Mutations in a minibinder against a Weissella Xre family regulator

The target was an Xre family transcriptional regulator from Weissella, possibly one domain of the full protein.

Target sequence: MARTWNEITADYRSNANPETMLIVDALTELVVRRIDLGLTQAEVAKRANVPQSTIARIESLNKGLPSLKSLVKYANAVEIDLRLALIPFEDEAKN

Starting binder, 71 residues: MKEKFFKKFSDPLAKLAASLKILLLENGIPPKETKLKVKEALQAFVENVESIDDAEEFAKEYIEKVKKKLQ

Predicted structure:
Amino acid sequence: MARTWNEITADYRSNANPETMLIVDALTELVVRRIDLGLTQAEVAKRANVPQSTIARIESLNKGLPSLKSLVKYANAVEIDLRLALIPFEDEAKN
Amino acid sequence: MKEKFFKKFSDPLAKLAASLKILLLENGIPPKETKLKVKEALQAFVENVESIDDAEEFAKEYIEKVKKKLQ
């Protein structure tokens, strides 16, 4: 049974664990920042003072989700001040 | 039951989408084409979901296949 693109997108993002979406989305933007800066994984690792294999593992998402500590180190290495925002849910009436 | 089934596949799908986006952008694929390729990968997963024993392994194999095509 085939599903439309909209159904696929809504299903997986809304049904994934919230911590998964938070970390995956944040990491993706940080890696895009690395690419925009023209930095290799090795160069990020040098800036973060970790082995290159650590950066490769973080970007691959193969070994679970990176920790907040890892995300902060990565963010600083790509010149991002990583911050958290708390956003209240919207009421139904505001649609 | 239904929510439990989607939780099994949603995290692997989120990781596949992100990993493929990163791979394509790093290899110079423009953002618009990257978005289309990610949609294609998610469609392939959904079309094969009933025959997938290990969603994370499917995602890995998909990424490796794309890596070979970019060589």

The site lay mainly on the target's helices between Trp5 and Ile35, with the intervening loop at Ala16 and Asn17 and a patch around Glu59 to Leu65. The binder faced it with its first two helices. All structures and binding effects here, however believable, were computed rather than measured. Every mutation was in the binder, and each design was compared with the parent sequence, the best one up to that point.

The first design changed leucine 13 to methionine, in the first helix, where the leucine lay against the target's Tyr12. Predicted binding was improved, and this became the parent sequence. Met13 kept that contact, and binder Ser10 gained a hydrogen bond to the tyrosine's backbone, though two contacts elsewhere were lost. The flexible methionine may have settled more easily against the ring.

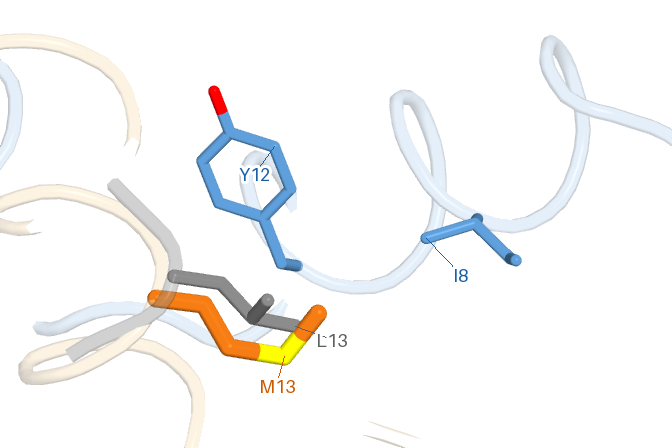
Leucine 13 to methionine near target Ile8 and Tyr12, with the old side chain gray, the new one orange and target residues blue. The close-ups each come from a single predicted structure, whose polar contacts are dashed; a bond that most other predictions lack is treated as absent in the text.

The next design combined isoleucine 22 to leucine, leucine 36 to proline and leucine 42 to alanine. Ile22 had touched target Val31, and in the second helix Leu42 had touched target Ile8 and Tyr12, while Leu36 had no stable partner. Predicted binding was reduced. Leu22 added target Thr28, but Ala42 lost the leucine's contacts. That loss, or a proline straining the helix, could have been responsible.

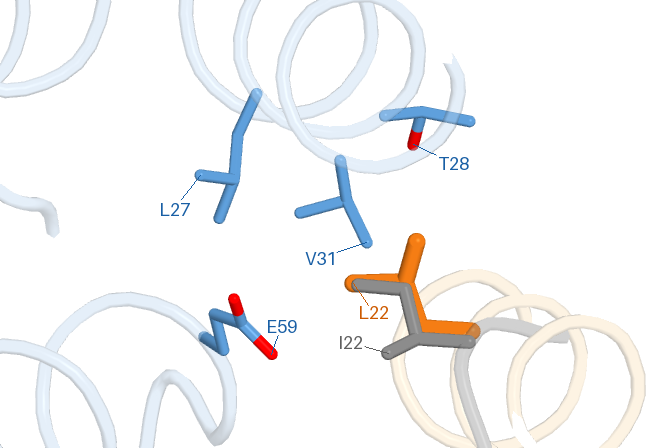
Isoleucine 22 to leucine, with target Leu27, Thr28, Val31 and Glu59.

Lysine 39, which rested on target Trp5 from the second helix, was changed to alanine. Predicted binding was sharply reduced. Ala39 still reached the tryptophan, but binder Ser10 lost its hydrogen bond and binder Asp11 its packing on the target loop. The local contacts did not explain these distant losses.

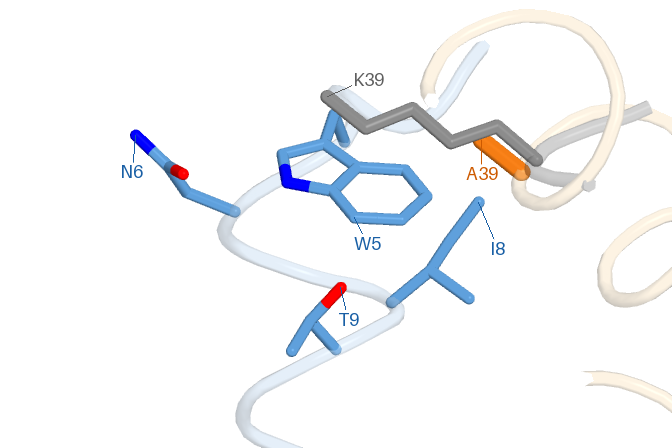
Lysine 39 to alanine, with target Trp5, Asn6, Ile8 and Thr9.

Alanine 18 to valine altered a first-helix residue that only grazed target Val24, Thr28 and Leu61. The result was a large reduction in predicted binding, and the binder could no longer be placed reliably. The gap probably had too little room for a branched side chain.

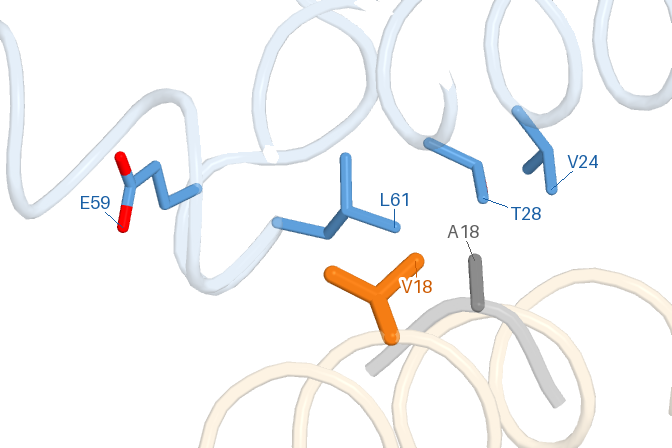
Alanine 18 to valine, with target Val24, Thr28, Glu59 and Leu61.

Serine 10 was changed to valine. The serine had hydrogen-bonded to the backbone of target Tyr12 and nestled among Tyr12, Asn15 and Ala16. Predicted binding was greatly reduced. Val10 kept the latter two neighbors but lost the tyrosine, and nearby binder residues also shed contacts, suggesting that its bulk pushed the helix away.

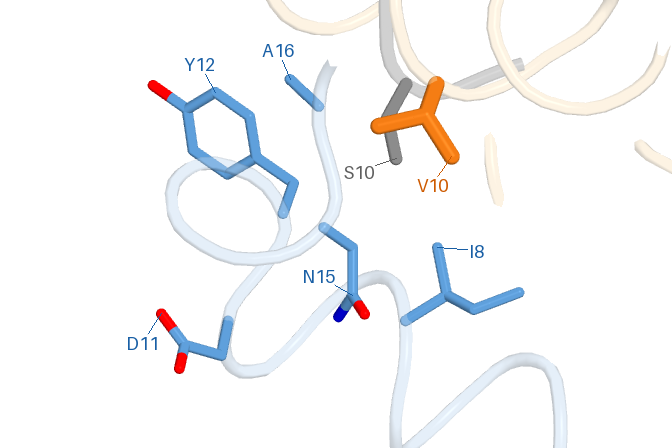
Serine 10 to valine, with target Ile8, Asp11, Tyr12, Asn15 and Ala16.

Phenylalanine 6 to leucine replaced a ring lying against the target's Asp11, Tyr12 and Asn15. This improved predicted binding and was carried forward. Leu6 kept those partners and added target Ile8. Farther along, binder Met13, Ala18 and Ile22 reached target Thr9, Val24 and Leu27, respectively, although binder Ser19 lost a hydrogen bond. The smaller hydrophobic side chain may have let the helix sit closer.

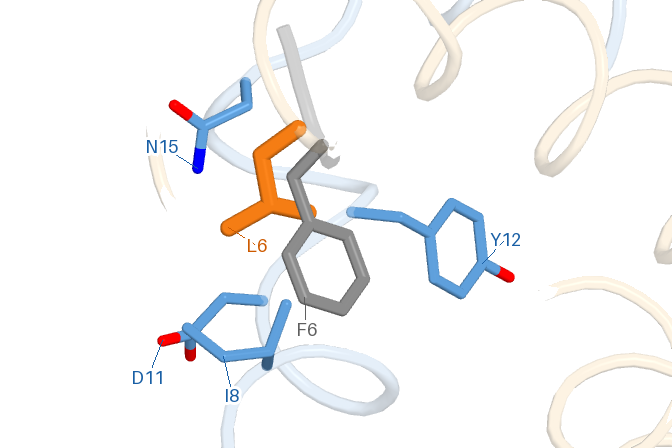
Phenylalanine 6 to leucine, with target Ile8, Asp11, Tyr12 and Asn15.

The binder's aspartate 11 was changed to glutamate. It had packed against target Ala16, Asn17 and Thr20, hydrogen-bonding to the last two, including the Asn17 backbone. Predicted binding was severely reduced. Glu11 merely brushed Thr20. With the charge the same, the likely cause was the extra methylene, which carried the carboxylate beyond its partners.

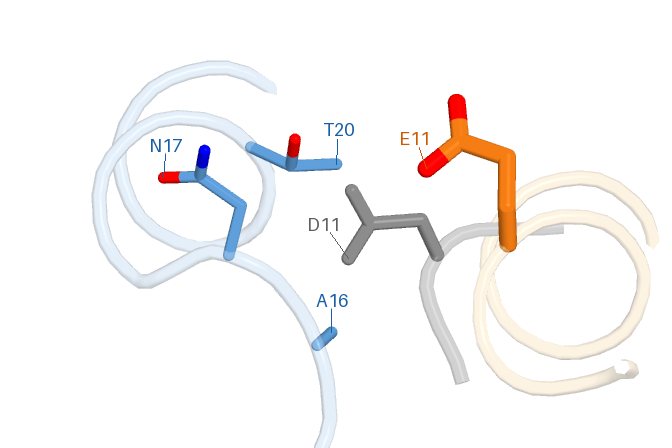
Aspartate 11 to glutamate, with target Ala16, Asn17 and Thr20.

Serine 10 to arginine, aspartate 11 to serine and leucine 42 to phenylalanine came together. The first two residues had held the target's Tyr12 to Thr20 stretch, and Leu42 touched its Thr9 and Tyr12. Predicted binding was greatly reduced, and no dependable binding arrangement emerged. Arginine in a space that had disfavored valine was a plausible cause, though it was not tested alone.

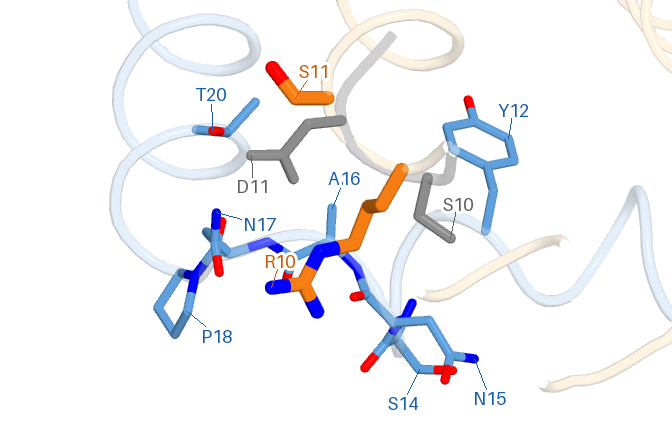
Serine 10 to arginine and aspartate 11 to serine, laid onto the parent's pose, with target Tyr12, Ser14 to Pro18, and Thr20.

Lysine 4 to glutamate reversed a charge at a first-helix position with no lasting target contact. Predicted binding was essentially unchanged, and the parent sequence stayed. Glu4 found no partner either, presumably because it faced solvent.

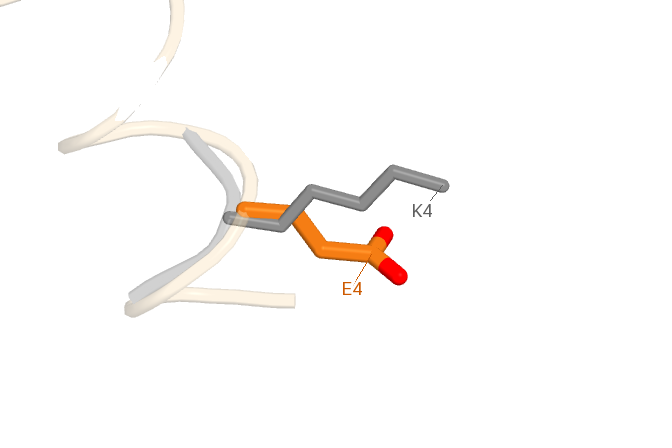
Lysine 4 to glutamate, with no target residue close enough to draw.

In the second helix, glutamate 33 to leucine was paired with glutamine 43 to glutamate. Glu33 was clear of the target, and Gln43 skimmed its Trp5 and Thr9. Predicted binding remained about the same, and neither mutation was kept. Binder Glu43 and Glu47 now leaned on Trp5, but charged side chains against an indole ring apparently added little.

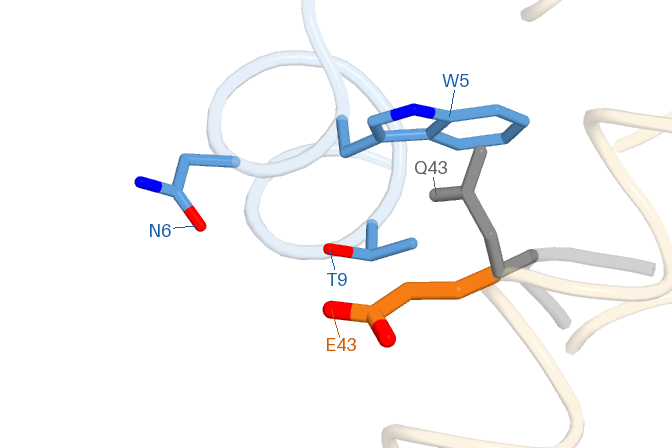
Glutamine 43 to glutamate, with target Trp5, Asn6 and Thr9.

Glutamine 43 to glutamate was then combined with alanine 14 to glycine. The alanine had fitted against target Tyr12 and Met21. This time predicted binding was strongly reduced. Gly14 hardly reached either, and Glu43 only grazed target Trp5. Since Glu43 had just been tolerated, the glycine was the likelier cause, removing a packed methyl group and perhaps loosening the helix.

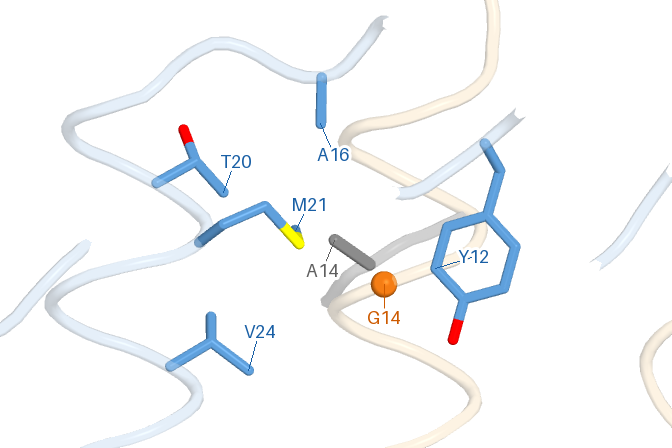
Alanine 14 to glycine, with target Tyr12, Ala16, Thr20, Met21 and Val24.

Another design joined lysine 15 to isoleucine with glutamine 43 to asparagine. Lys15 had lain against target Leu65, and Gln43 lightly against target Trp5 and Thr9. Predicted binding was improved, so both entered the parent sequence. Ile15 gave Leu65 a fully hydrophobic partner, and Asn43 hydrogen-bonded to Thr9. Either could have helped.

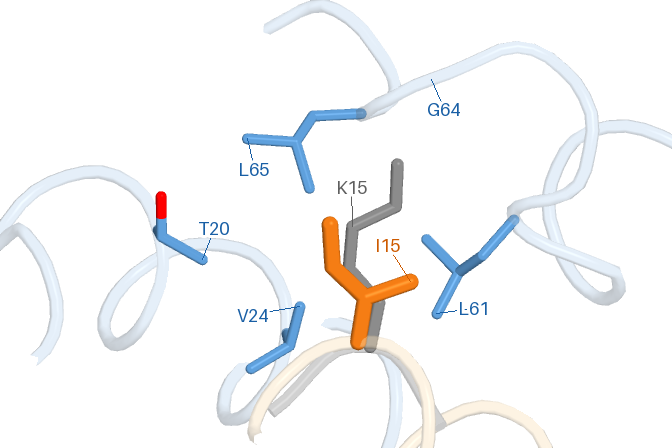
Lysine 15 to isoleucine, with target Thr20, Val24, Leu61, Gly64 and Leu65.

Lysine 39, by now only brushing target Asn6, was changed to glutamate. Predicted binding was about unchanged, and the lysine stayed. Glu39 made no persistent contact, suggesting that this parent did not depend on a positive charge there.

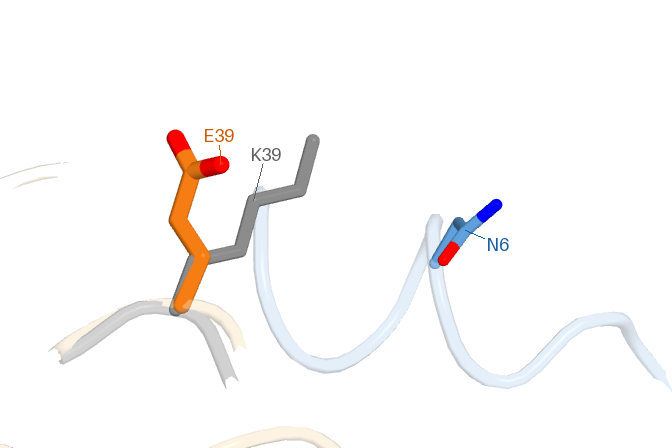
Lysine 39 to glutamate, with target Asn6.

Glutamate 3 to serine, serine 10 to alanine and glutamate 26 to asparagine were made together in the first helix. Glu3 had no partner, Ser10 bonded to the target's Tyr12 backbone, and Glu26 formed a salt bridge with target Arg34 while sitting near target Glu59. Predicted binding was improved, and all three were retained. Ala10 preserved the serine's packing without its hydrogen bond. Asn26 hydrogen-bonded to both Arg34 and Glu59, plausibly relieving repulsion between the two acids, though its contribution was not isolated.

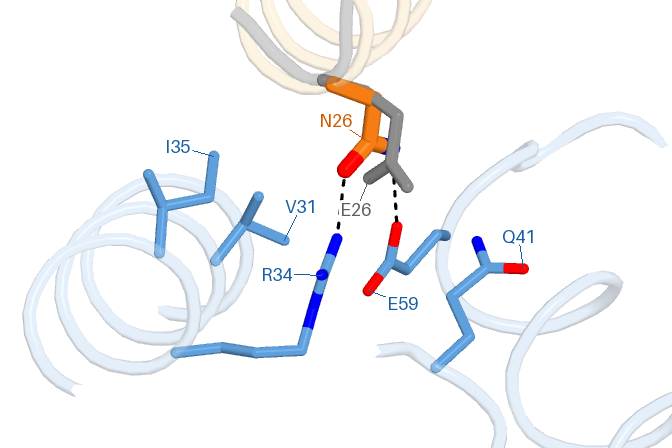
Glutamate 26 to asparagine, with target Val31, Arg34, Ile35, Gln41 and Glu59.

Asparagine 43 to glutamate changed a residue now only loosely touching target Trp5 and Thr9. Predicted binding held about level, so the parent sequence stood. Glu43 had no regular partner, implying that the asparagine was contributing little.

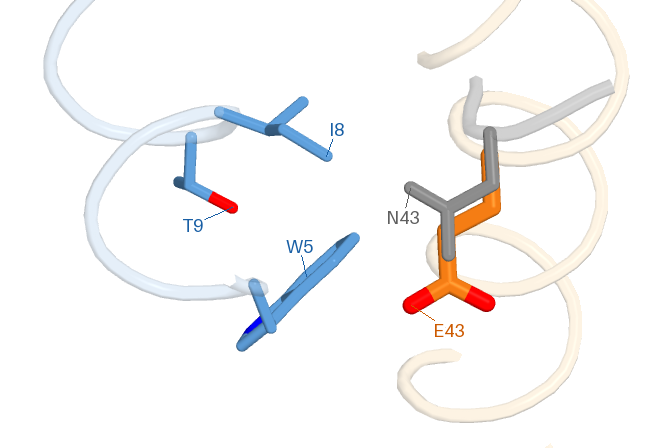
Asparagine 43 to glutamate, with target Trp5, Ile8 and Thr9.

Leucine 20 to methionine accompanied lysine 39 to alanine and asparagine 43 to valine. Leu20 had no target partner, Lys39 was hydrogen-bonded to target Asn6, and Asn43 lay loosely by target Trp5 and Thr9. Predicted binding was little changed, and none was adopted. Ala39 and Val43 made only glancing contacts. The earlier cost of Ala39 therefore seemed to depend on the surrounding sequence.

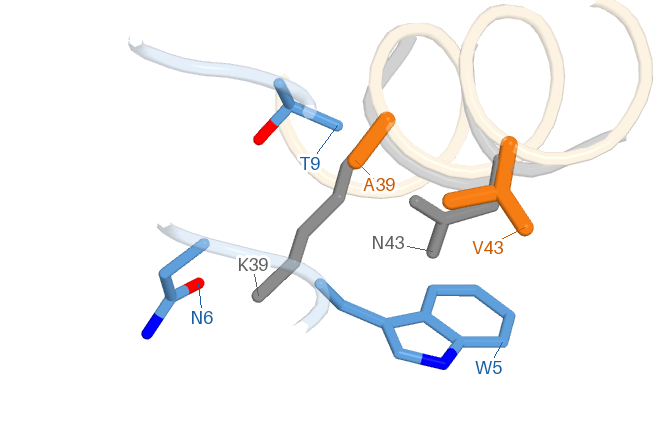
Asparagine 43 to valine and lysine 39 to alanine, with target Trp5, Asn6 and Thr9.

Phenylalanine 9 to asparagine, methionine 13 to isoleucine and asparagine 26 to glutamate formed one design. Phe9 had no consistent target contact, Met13 touched target Thr9 and Tyr12, and Asn26 bridged target Arg34 and Glu59. Predicted binding was much reduced. Ile13 lost Thr9, and Glu26 regained its salt bridge along with the like-charged neighbor. Both may have hurt, and removing Phe9 could have weakened the binder's own fold.

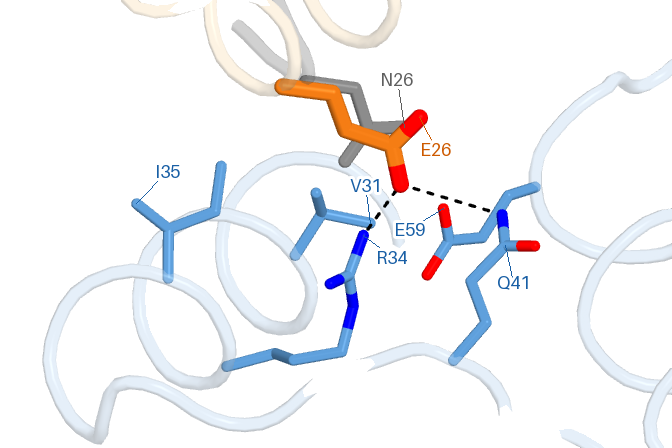
Asparagine 26 to glutamate, with target Val31, Arg34, Ile35, Gln41 and Glu59.

Aspartate 11 to serine was tried alone, replacing the binder's hydrogen-bonding partner for target Asn17 and Thr20. Predicted binding was roughly unchanged, and the aspartate was kept. Ser11 still bonded to Asn17, including its backbone, while binder Ala14 and Ile15 picked up target Met21 and Thr20. A short polar side chain seemed to matter more than charge.

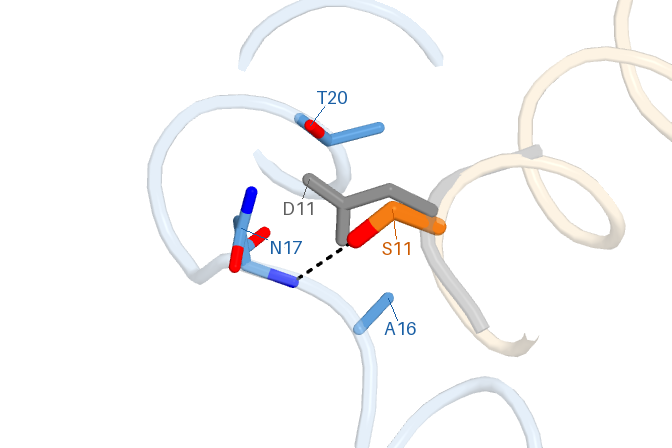
Aspartate 11 to serine, with target Ala16, Asn17 and Thr20.

Serine 19 to alanine was paired with lysine 35 to arginine. Ser19 had hydrogen-bonded to the backbone of target Ser60, while Lys35 had no partner. There was no appreciable change in predicted binding, and neither was carried forward. Ala19 packed against target Leu61, perhaps offsetting the lost bond, and Arg35 stayed clear of the target.

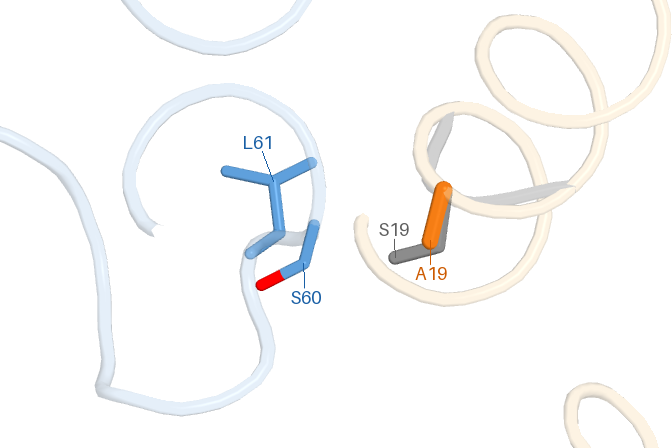
Serine 19 to alanine, with target Ser60 and Leu61.

The best design overall carried Ser3, Leu6, Ala10, Met13, Ile15, Asn26 and Asn43. Its interface was modelled with confidence, and its predicted binding was greatly improved over the start.

Final binder: MKSKFLKKFADPMAILAASLKILLLNNGIPPKETKLKVKEALNAFVENVESIDDAEEFAKEYIEKVKKKLQ

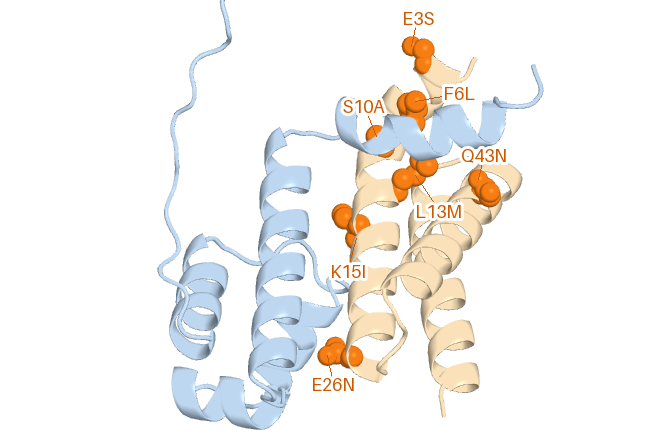
The whole final complex, with the target pale blue, the binder pale orange and side chains that differ from the start as orange spheres.

The predictions favored a closely seated first helix, with binder Leu6, Met13 and Leu42 gathered around target Tyr12. Binder positions 10, 14 and 18 suited small side chains: serine or alanine at 10, and alanine at the other two. Position 11 called for a short hydrogen-bonding residue, aspartate or serine, facing target Asn17. Isoleucines at binder positions 15 and 22 covered target Leu65 and the Leu27 and Val31 patch, and the favored designs placed neutral asparagine at 26, between target Arg34 and Glu59.

The predictions argued against valine at binder position 10 or 18 and glutamate at 11. Less certainly, because they came with other mutations, they disfavored arginine at 10, glycine at 14, a return to glutamate at 26, and the design with proline at 36 and alanine at 42. Positions 4 and 43 appeared permissive, while tolerance at 39 varied with the rest of the binder.